# Mutations in a minibinder against a sigma-70 family factor

The target is a sigma-70 family RNA polymerase sigma factor from Erysipelotrichales, and the sequence used here may represent one domain of it. The minibinder has 94 residues.

Target sequence: MNSKEKIEYLKSYKDKKERLEFVKNQIQGVQAIKYTPSINSPKKSLCSYIEEKTLLEEELKSIEECVKGVKDDKARFVLEYRFLEFIPLSQIPDYMSFSYSQIYRYYEKGLEMIEI

Starting binder: QSYELMKDVGQYTVTVWAEPDEEDPSKYIWNLYVEDVRDDSAPVIPLKAKSKEDLKIEVDEYLEENKENPNYEKIKNALNEGLELADEILKMIQ

Predicted structure:
Amino acid sequence: MNSKEKIEYLKSYKDKKERLEFVKNQIQGVQAIKYTPSINSPKKSLCSYIEEKTLLEEELKSIEECVKGVKDDKARFVLEYRFLEFIPLSQIPDYMSFSYSQIYRYYEKGLEMIEI
Amino acid sequence: QSYELMKDVGQYTVTVWAEPDEEDPSKYIWNLYVEDVRDDSAPVIPLKAKSKEDLKIEVDEYLEENKENPNYEKIKNALNEGLELADEILKMIQ
Repeated sequence: MNSKEKIEYLKSYKDKKERLEFVKNQIQGVQAIKYTPSINSPKKSLCSYIEEKTLLEEELKSIEECVKGVKDDKARFVLEYRFLEFIPLSQIPDYMSFSYSQIYRYYEKGLEMIEI
Repeated sequence: QSYELMKDVGQYTVTVWAEPDEEDPSKYIWNLYVEDVRDDSAPVIPLKAKSKEDLKIEVDEYLEENKENPNYEKIKNALNEGLELADEILKMIQ
């Protein structure tokens, strides 16, 4: 897998996390509707949302484990900040007390080391 | 010894650094990075060169290849600010 493909995989974490929040809200909405008798059931079943929630949680965990498996601590932290905490690379020096060039070098090292 | 400067240019953060060339320590490897901190779908722009003069060439080539980008004028401005930071770094070296 090349660097661009690795970056796209890691960036999907944000989209999957946002989708998971949407699905959780739908599950809460379905449960609230059942408690409020004047509301019909939603178009998509509660079971379908619960299945999607489980899949998203598994996918998110897989991405997290992939990043957390990077053996260089500094490279791992940069990937975690960028992809799991959504911090732009230029803002990571505030968190790690490294120069901008050091952050970029660890970012590239992390992308090389990651096994997807 | 490496040198680096950073500045914000609108929604972009422009970072420039020079570090000694391991193959020729009397020379520097120049790096110019532009990150759009407000659009996470935009890629980081990484330019690298073996001289400040070659860094300008890399900027010009990038701009030529990316004329169709909707943010072309903003990116051009950010890259030009990066070249100005490179000028400042060169003064630090000399």

The site is mostly helical. Target residues P88, L89 and S90 form one patch, and Y100, S101, Y104 and R105 form another. The binder meets them mainly with side chains from its first three strands, while its loop residue D40 makes a salt bridge with target K14.

All structures and outcomes here are computed, and none has been measured in a binding experiment. Each mutant is compared with the parent, meaning the best design up to that point.

## E to W at position 35

Replacing E with W at position 35, on strand 3, is computed to be neutral, so the parent stays. Binder E35 lies against target P88 and L89, hydrogen bonding to the backbone of L89 and S90 and to the S90 side chain. Tryptophan instead contacts target L89, Y100 and Y104, with a hydrogen bond to Y100.

The binder also shifts. Its T13, W17 and V37 part from target S90, Y104 and P88, respectively, while salt bridges form from binder D39 to target K11 and R82 and from binder D40 to R82. The gains appear to offset the losses.

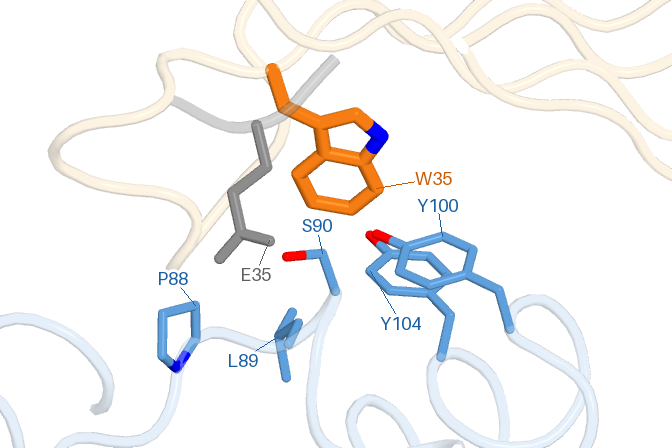
E to W at position 35, with the old side chain gray, the new one orange, and target P88, L89, S90, Y100 and Y104 blue. Each close-up shows one of several predicted models, with close polar atoms joined by dashes; the text goes by what most predictions agree on, which may be fewer bonds.

## E to V at position 35

The calculation strongly disfavors E to V at position 35, and no reliable bound arrangement emerges. Valine cannot make the side-chain hydrogen bonds of glutamate, and it is probably too short to reach the tyrosines that tryptophan uses.

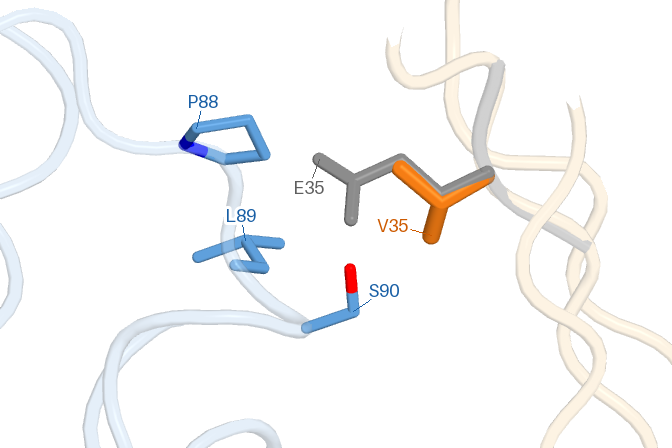
E to V at position 35, laid onto the parent's pose beside target P88, L89 and S90.

## E to Q at position 35

With E to Q at position 35, the mutant greatly underperforms in silico, and its placement is uncertain. Glutamine has nearly the shape of glutamate but lacks its charge, which suggests that bonding to the backbone of target L89 and S90 depends on a strong acceptor such as a carboxylate.

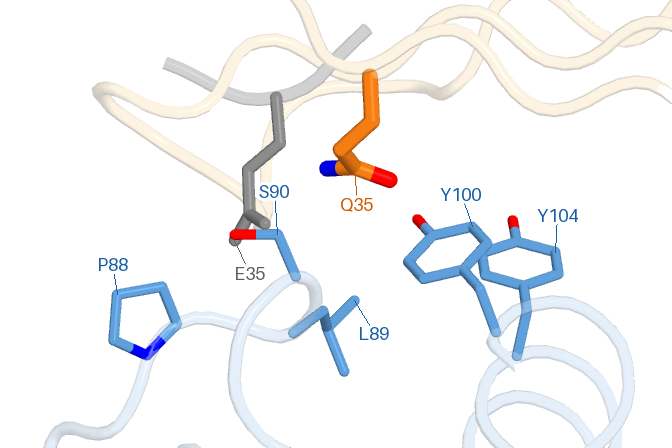
E to Q at position 35, with target P88, L89, S90, Y100 and Y104.

## V to F at position 37

V to F at position 37 is computed to be unfavorable. In the parent, this loop valine rests on target P88, but the mutant cannot be placed with confidence. An aromatic ring may be too bulky for the space beside the proline.

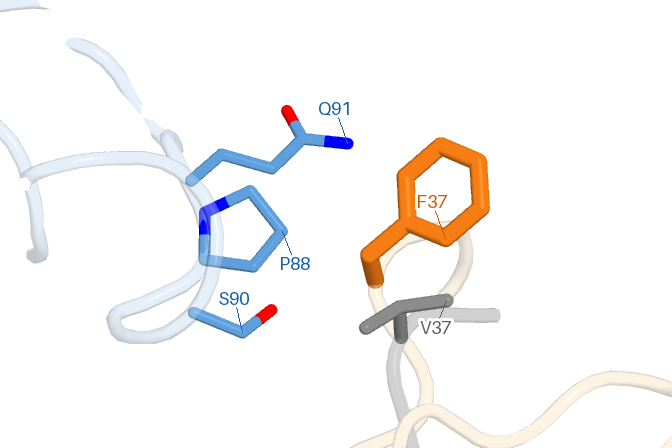
V to F at position 37, near target P88, S90 and Q91.

## E to K at position 19

Changing E to K at position 19, on strand 2, is strongly disfavored by the calculation. The parent's glutamate forms a salt bridge with target R105, whereas the mutant has no dependable pose. Lysine would bring a positive charge near the arginine, making repulsion a plausible cause.

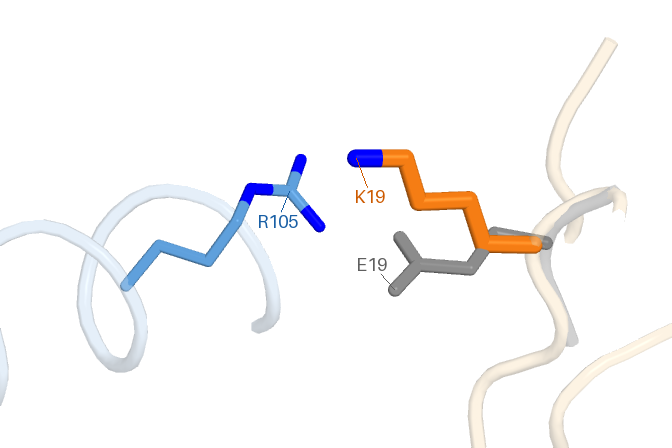
E to K at position 19, superimposed on the parent's pose with target R105.

## E to I at position 35

The mutation E to I at position 35 is computed to be highly unfavorable, and the complex is poorly defined. Like valine, isoleucine is branched and nonpolar. It presumably forfeits the hydrogen bonds to target L89 and S90 without supplying tryptophan's alternative contacts.

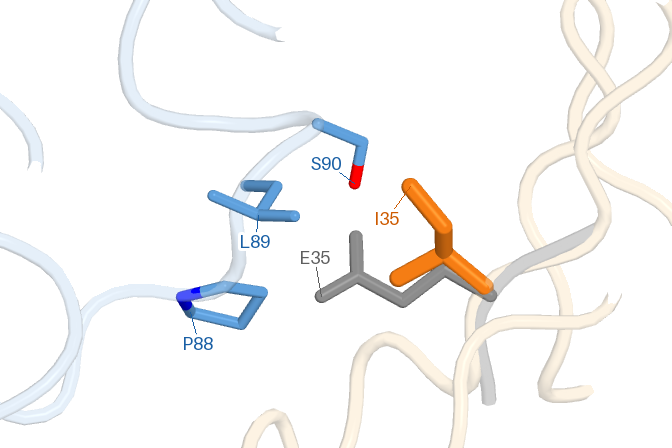
E to I at position 35, laid onto the parent's pose with target P88, L89 and S90.

## M to K at position 6

The mutant with M to K at position 6 underperforms in silico. Methionine, on strand 1, lies against target Y100, and with lysine the binder's placement becomes doubtful. Both side chains are long and flexible, so the likely cost is putting a charge into a nonpolar contact.

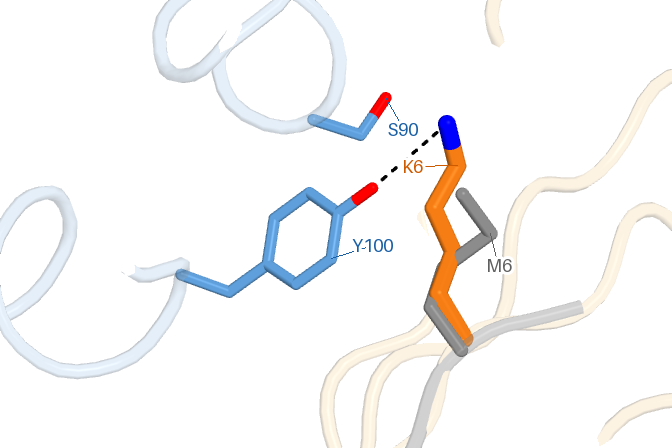
M to K at position 6, with target S90 and Y100.

## E to N at position 4

The calculation heavily disfavors E to N at position 4. This strand 1 glutamate touches target Y100 and hydrogen bonds to the backbone of Y100 and S101, as well as to the S101 side chain. The mutant yields no trustworthy complex, perhaps because the shorter, uncharged asparagine cannot sustain that network.

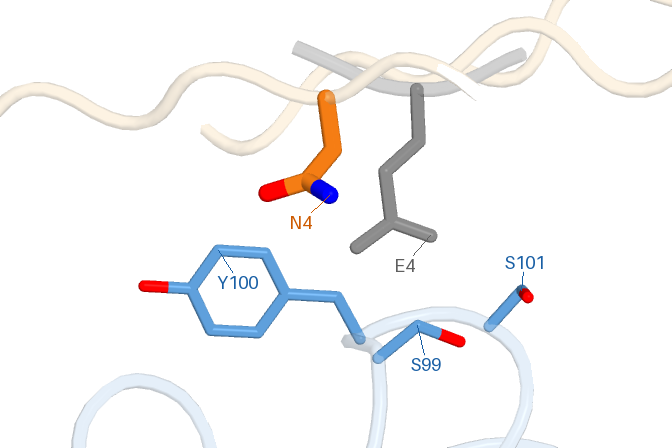
E to N at position 4, beside target S99, Y100 and S101.

## T to L at position 13

T to L at position 13 underperforms by a wide margin in silico. Threonine, on strand 2, sits against target S90, while the leucine mutant has no well-defined pose. The chains may approach too closely here to admit a larger side chain.

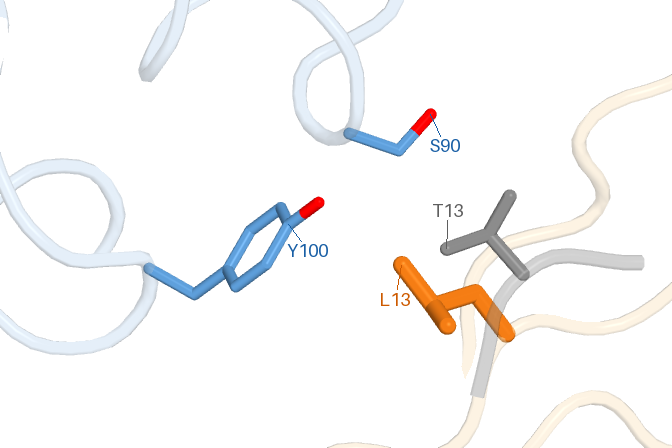
T to L at position 13, with target S90 and Y100.

## P to Y at position 46

Substituting P to Y at position 46, on strand 4, is computed to be very unfavorable. The proline has no consistent contact with the target and the mutant's placement is unreliable, so the contacts do not explain this result.

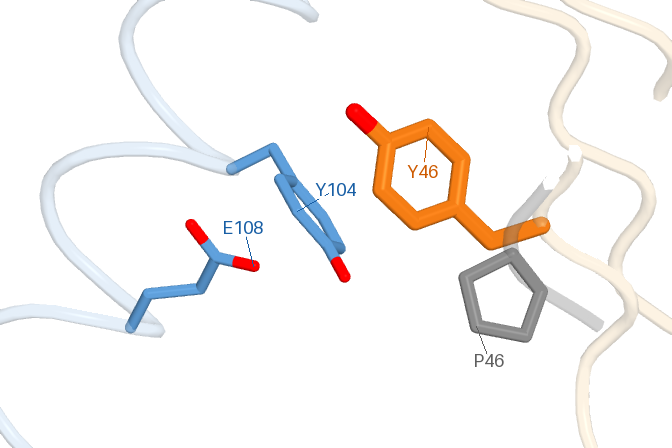
P to Y at position 46, with target Y104 and E108.

## S to D at position 41

S to D at position 41 is disfavored by the calculation, leaving the starting design as the parent. The loop serine only grazes target K11. Aspartate might be expected to pair with that lysine, but no convincing complex is predicted, and the cause remains unclear.

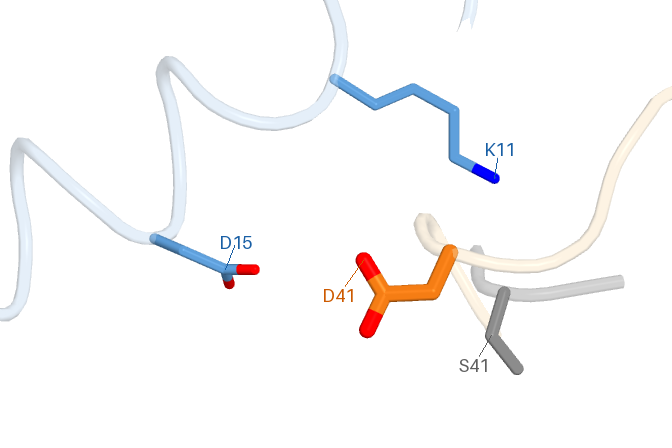
S to D at position 41, near target K11 and D15.

## V to L at position 44

With V to L at position 44, the mutant greatly outperforms in silico and becomes the parent. The loop valine only brushes target L89 and Y104, whereas leucine settles against Y104 and Y107. Binder Y33 also gains contact with target E108. Leucine's extra reach probably turns a loose approach into useful hydrophobic packing on the tyrosine rings.

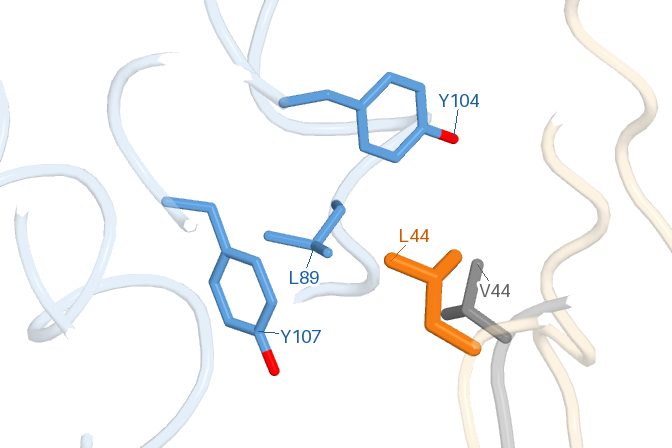
V to L at position 44, with target L89, Y104 and Y107.

## V to P at position 37

V to P at position 37 is computed to be unfavorable and is not kept. Proline still touches target P88, but other interactions of the new parent disappear: the hydrogen bond from binder T13 to target S90, and backbone hydrogen bonds from binder D40 and S41 to target R82 and K11, respectively. Proline's restricted backbone may distort the loop.

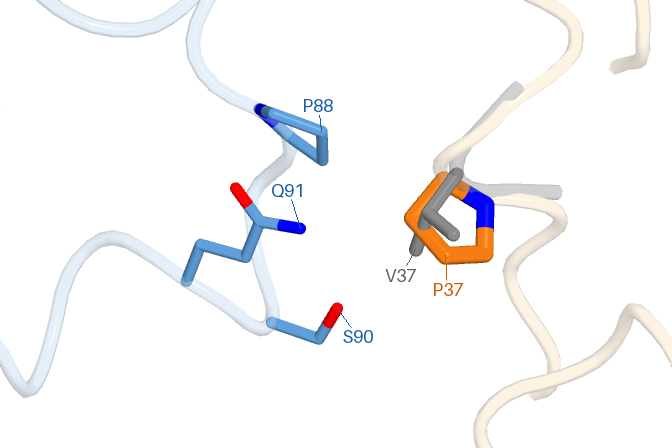
V to P at position 37, near target P88, S90 and Q91.

## T to A at position 13

The calculation favors T to A at position 13, and the mutation is carried forward. The parent's threonine presses against target S90 and hydrogen bonds to it, while alanine scarcely reaches it. Taken with the leucine result, this suggests that room at this position is worth more than the hydrogen bond.

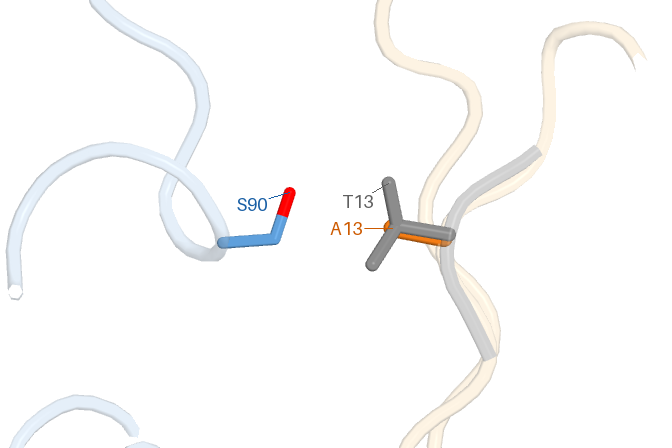
T to A at position 13, beside target S90.

## Y to H at position 33

The mutant with Y to H at position 33, on strand 3, outperforms in silico and takes over as parent. Tyrosine contacts target Y104 and E108 and hydrogen bonds to E108. Histidine lies against target Y100 and Y104 and hydrogen bonds to Y100.

Binder M6 gains contact with target S90, and binder W17 with Y100, while binder T15 loses Y104 and L44 loses Y107. The smaller polar ring may let the sheet fit more closely around target Y100.

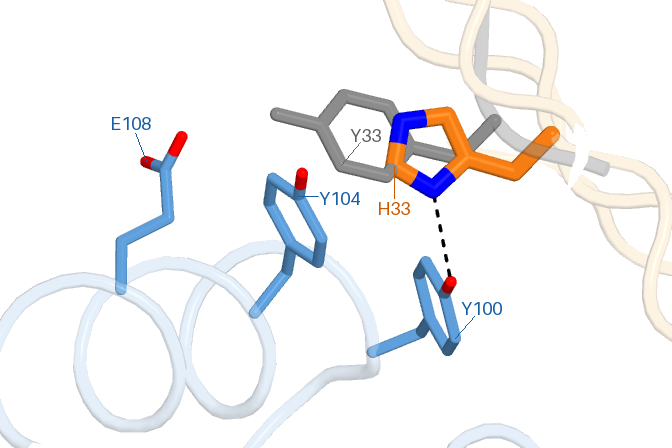
Y to H at position 33, with target Y100, Y104 and E108.

## V to A at position 37

V to A at position 37 performs about as well as the parent in silico, and valine is retained. Alanine preserves the contact with target P88. Given the phenylalanine and proline results, the position seems to suit small residues that do not lock the backbone.

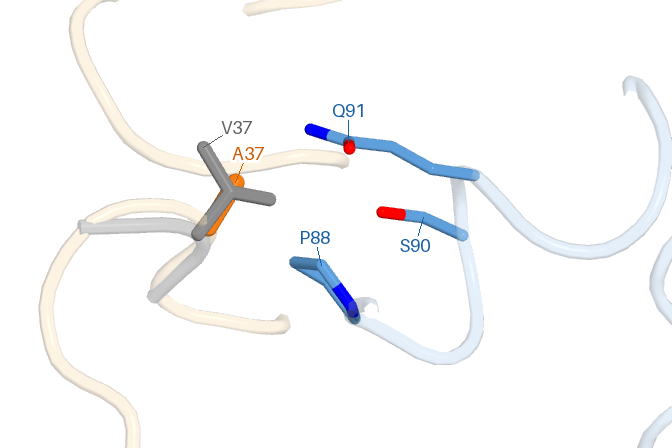
V to A at position 37, near target P88, S90 and Q91.

## E to D at position 19

The calculation is essentially indifferent to E to D at position 19, so glutamate stays. The shorter aspartate loses the salt bridge to target R105 and makes no lasting contact. The bridge therefore seems dispensable in this parent, and the earlier lysine penalty may owe more to the added positive charge.

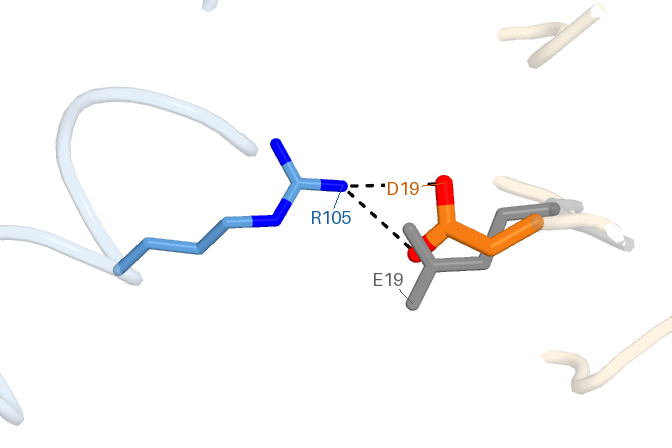
E to D at position 19, with target R105.

## The resulting design and what the target wants

The best design combines V to L at position 44, T to A at position 13 and Y to H at position 33. It far outperforms the start in silico, and its interface is predicted with confidence.

Final binder: QSYELMKDVGQYAVTVWAEPDEEDPSKYIWNLHVEDVRDDSAPLIPLKAKSKEDLKIEVDEYLEENKENPNYEKIKNALNEGLELADEILKMIQ

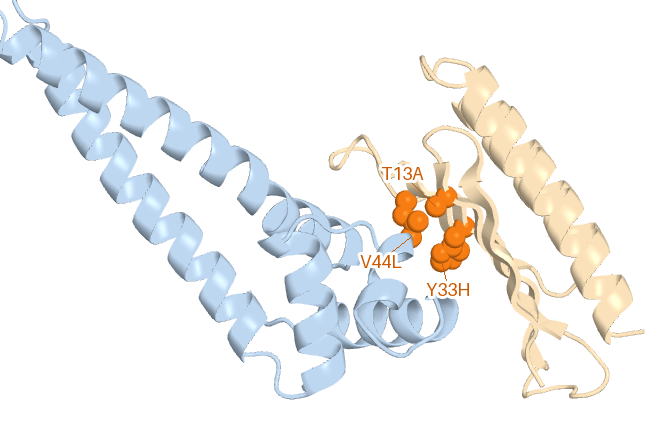
The final complex, with the target pale blue, the binder pale orange and the side chains that differ from the start as orange spheres.

The predictions favor glutamates at binder positions 4 and 35, where they hydrogen bond to the target backbone at Y100 and S101 and at L89 and S90. Tryptophan is tolerated at 35, with a shifted pose. Around the target's tyrosines, the favored arrangement has binder M6, T15 and W17 against Y100, leucine at 44 reaching Y104, and histidine at 33 touching both.

Small residues are preferred beside target S90 and P88: alanine at binder position 13, and valine or alanine at 37. Either acidic residue serves at 19. In the modelled complex, binder D40 pairs with target R82, and the backbone of binder S41 and A42 engages target K11.

The calculations argue against asparagine at binder position 4, glutamine, valine or isoleucine at 35, lysine at 6 or 19, and added bulk at 13 or 37. They also disfavor proline at 37, aspartate at 41 and tyrosine at 46.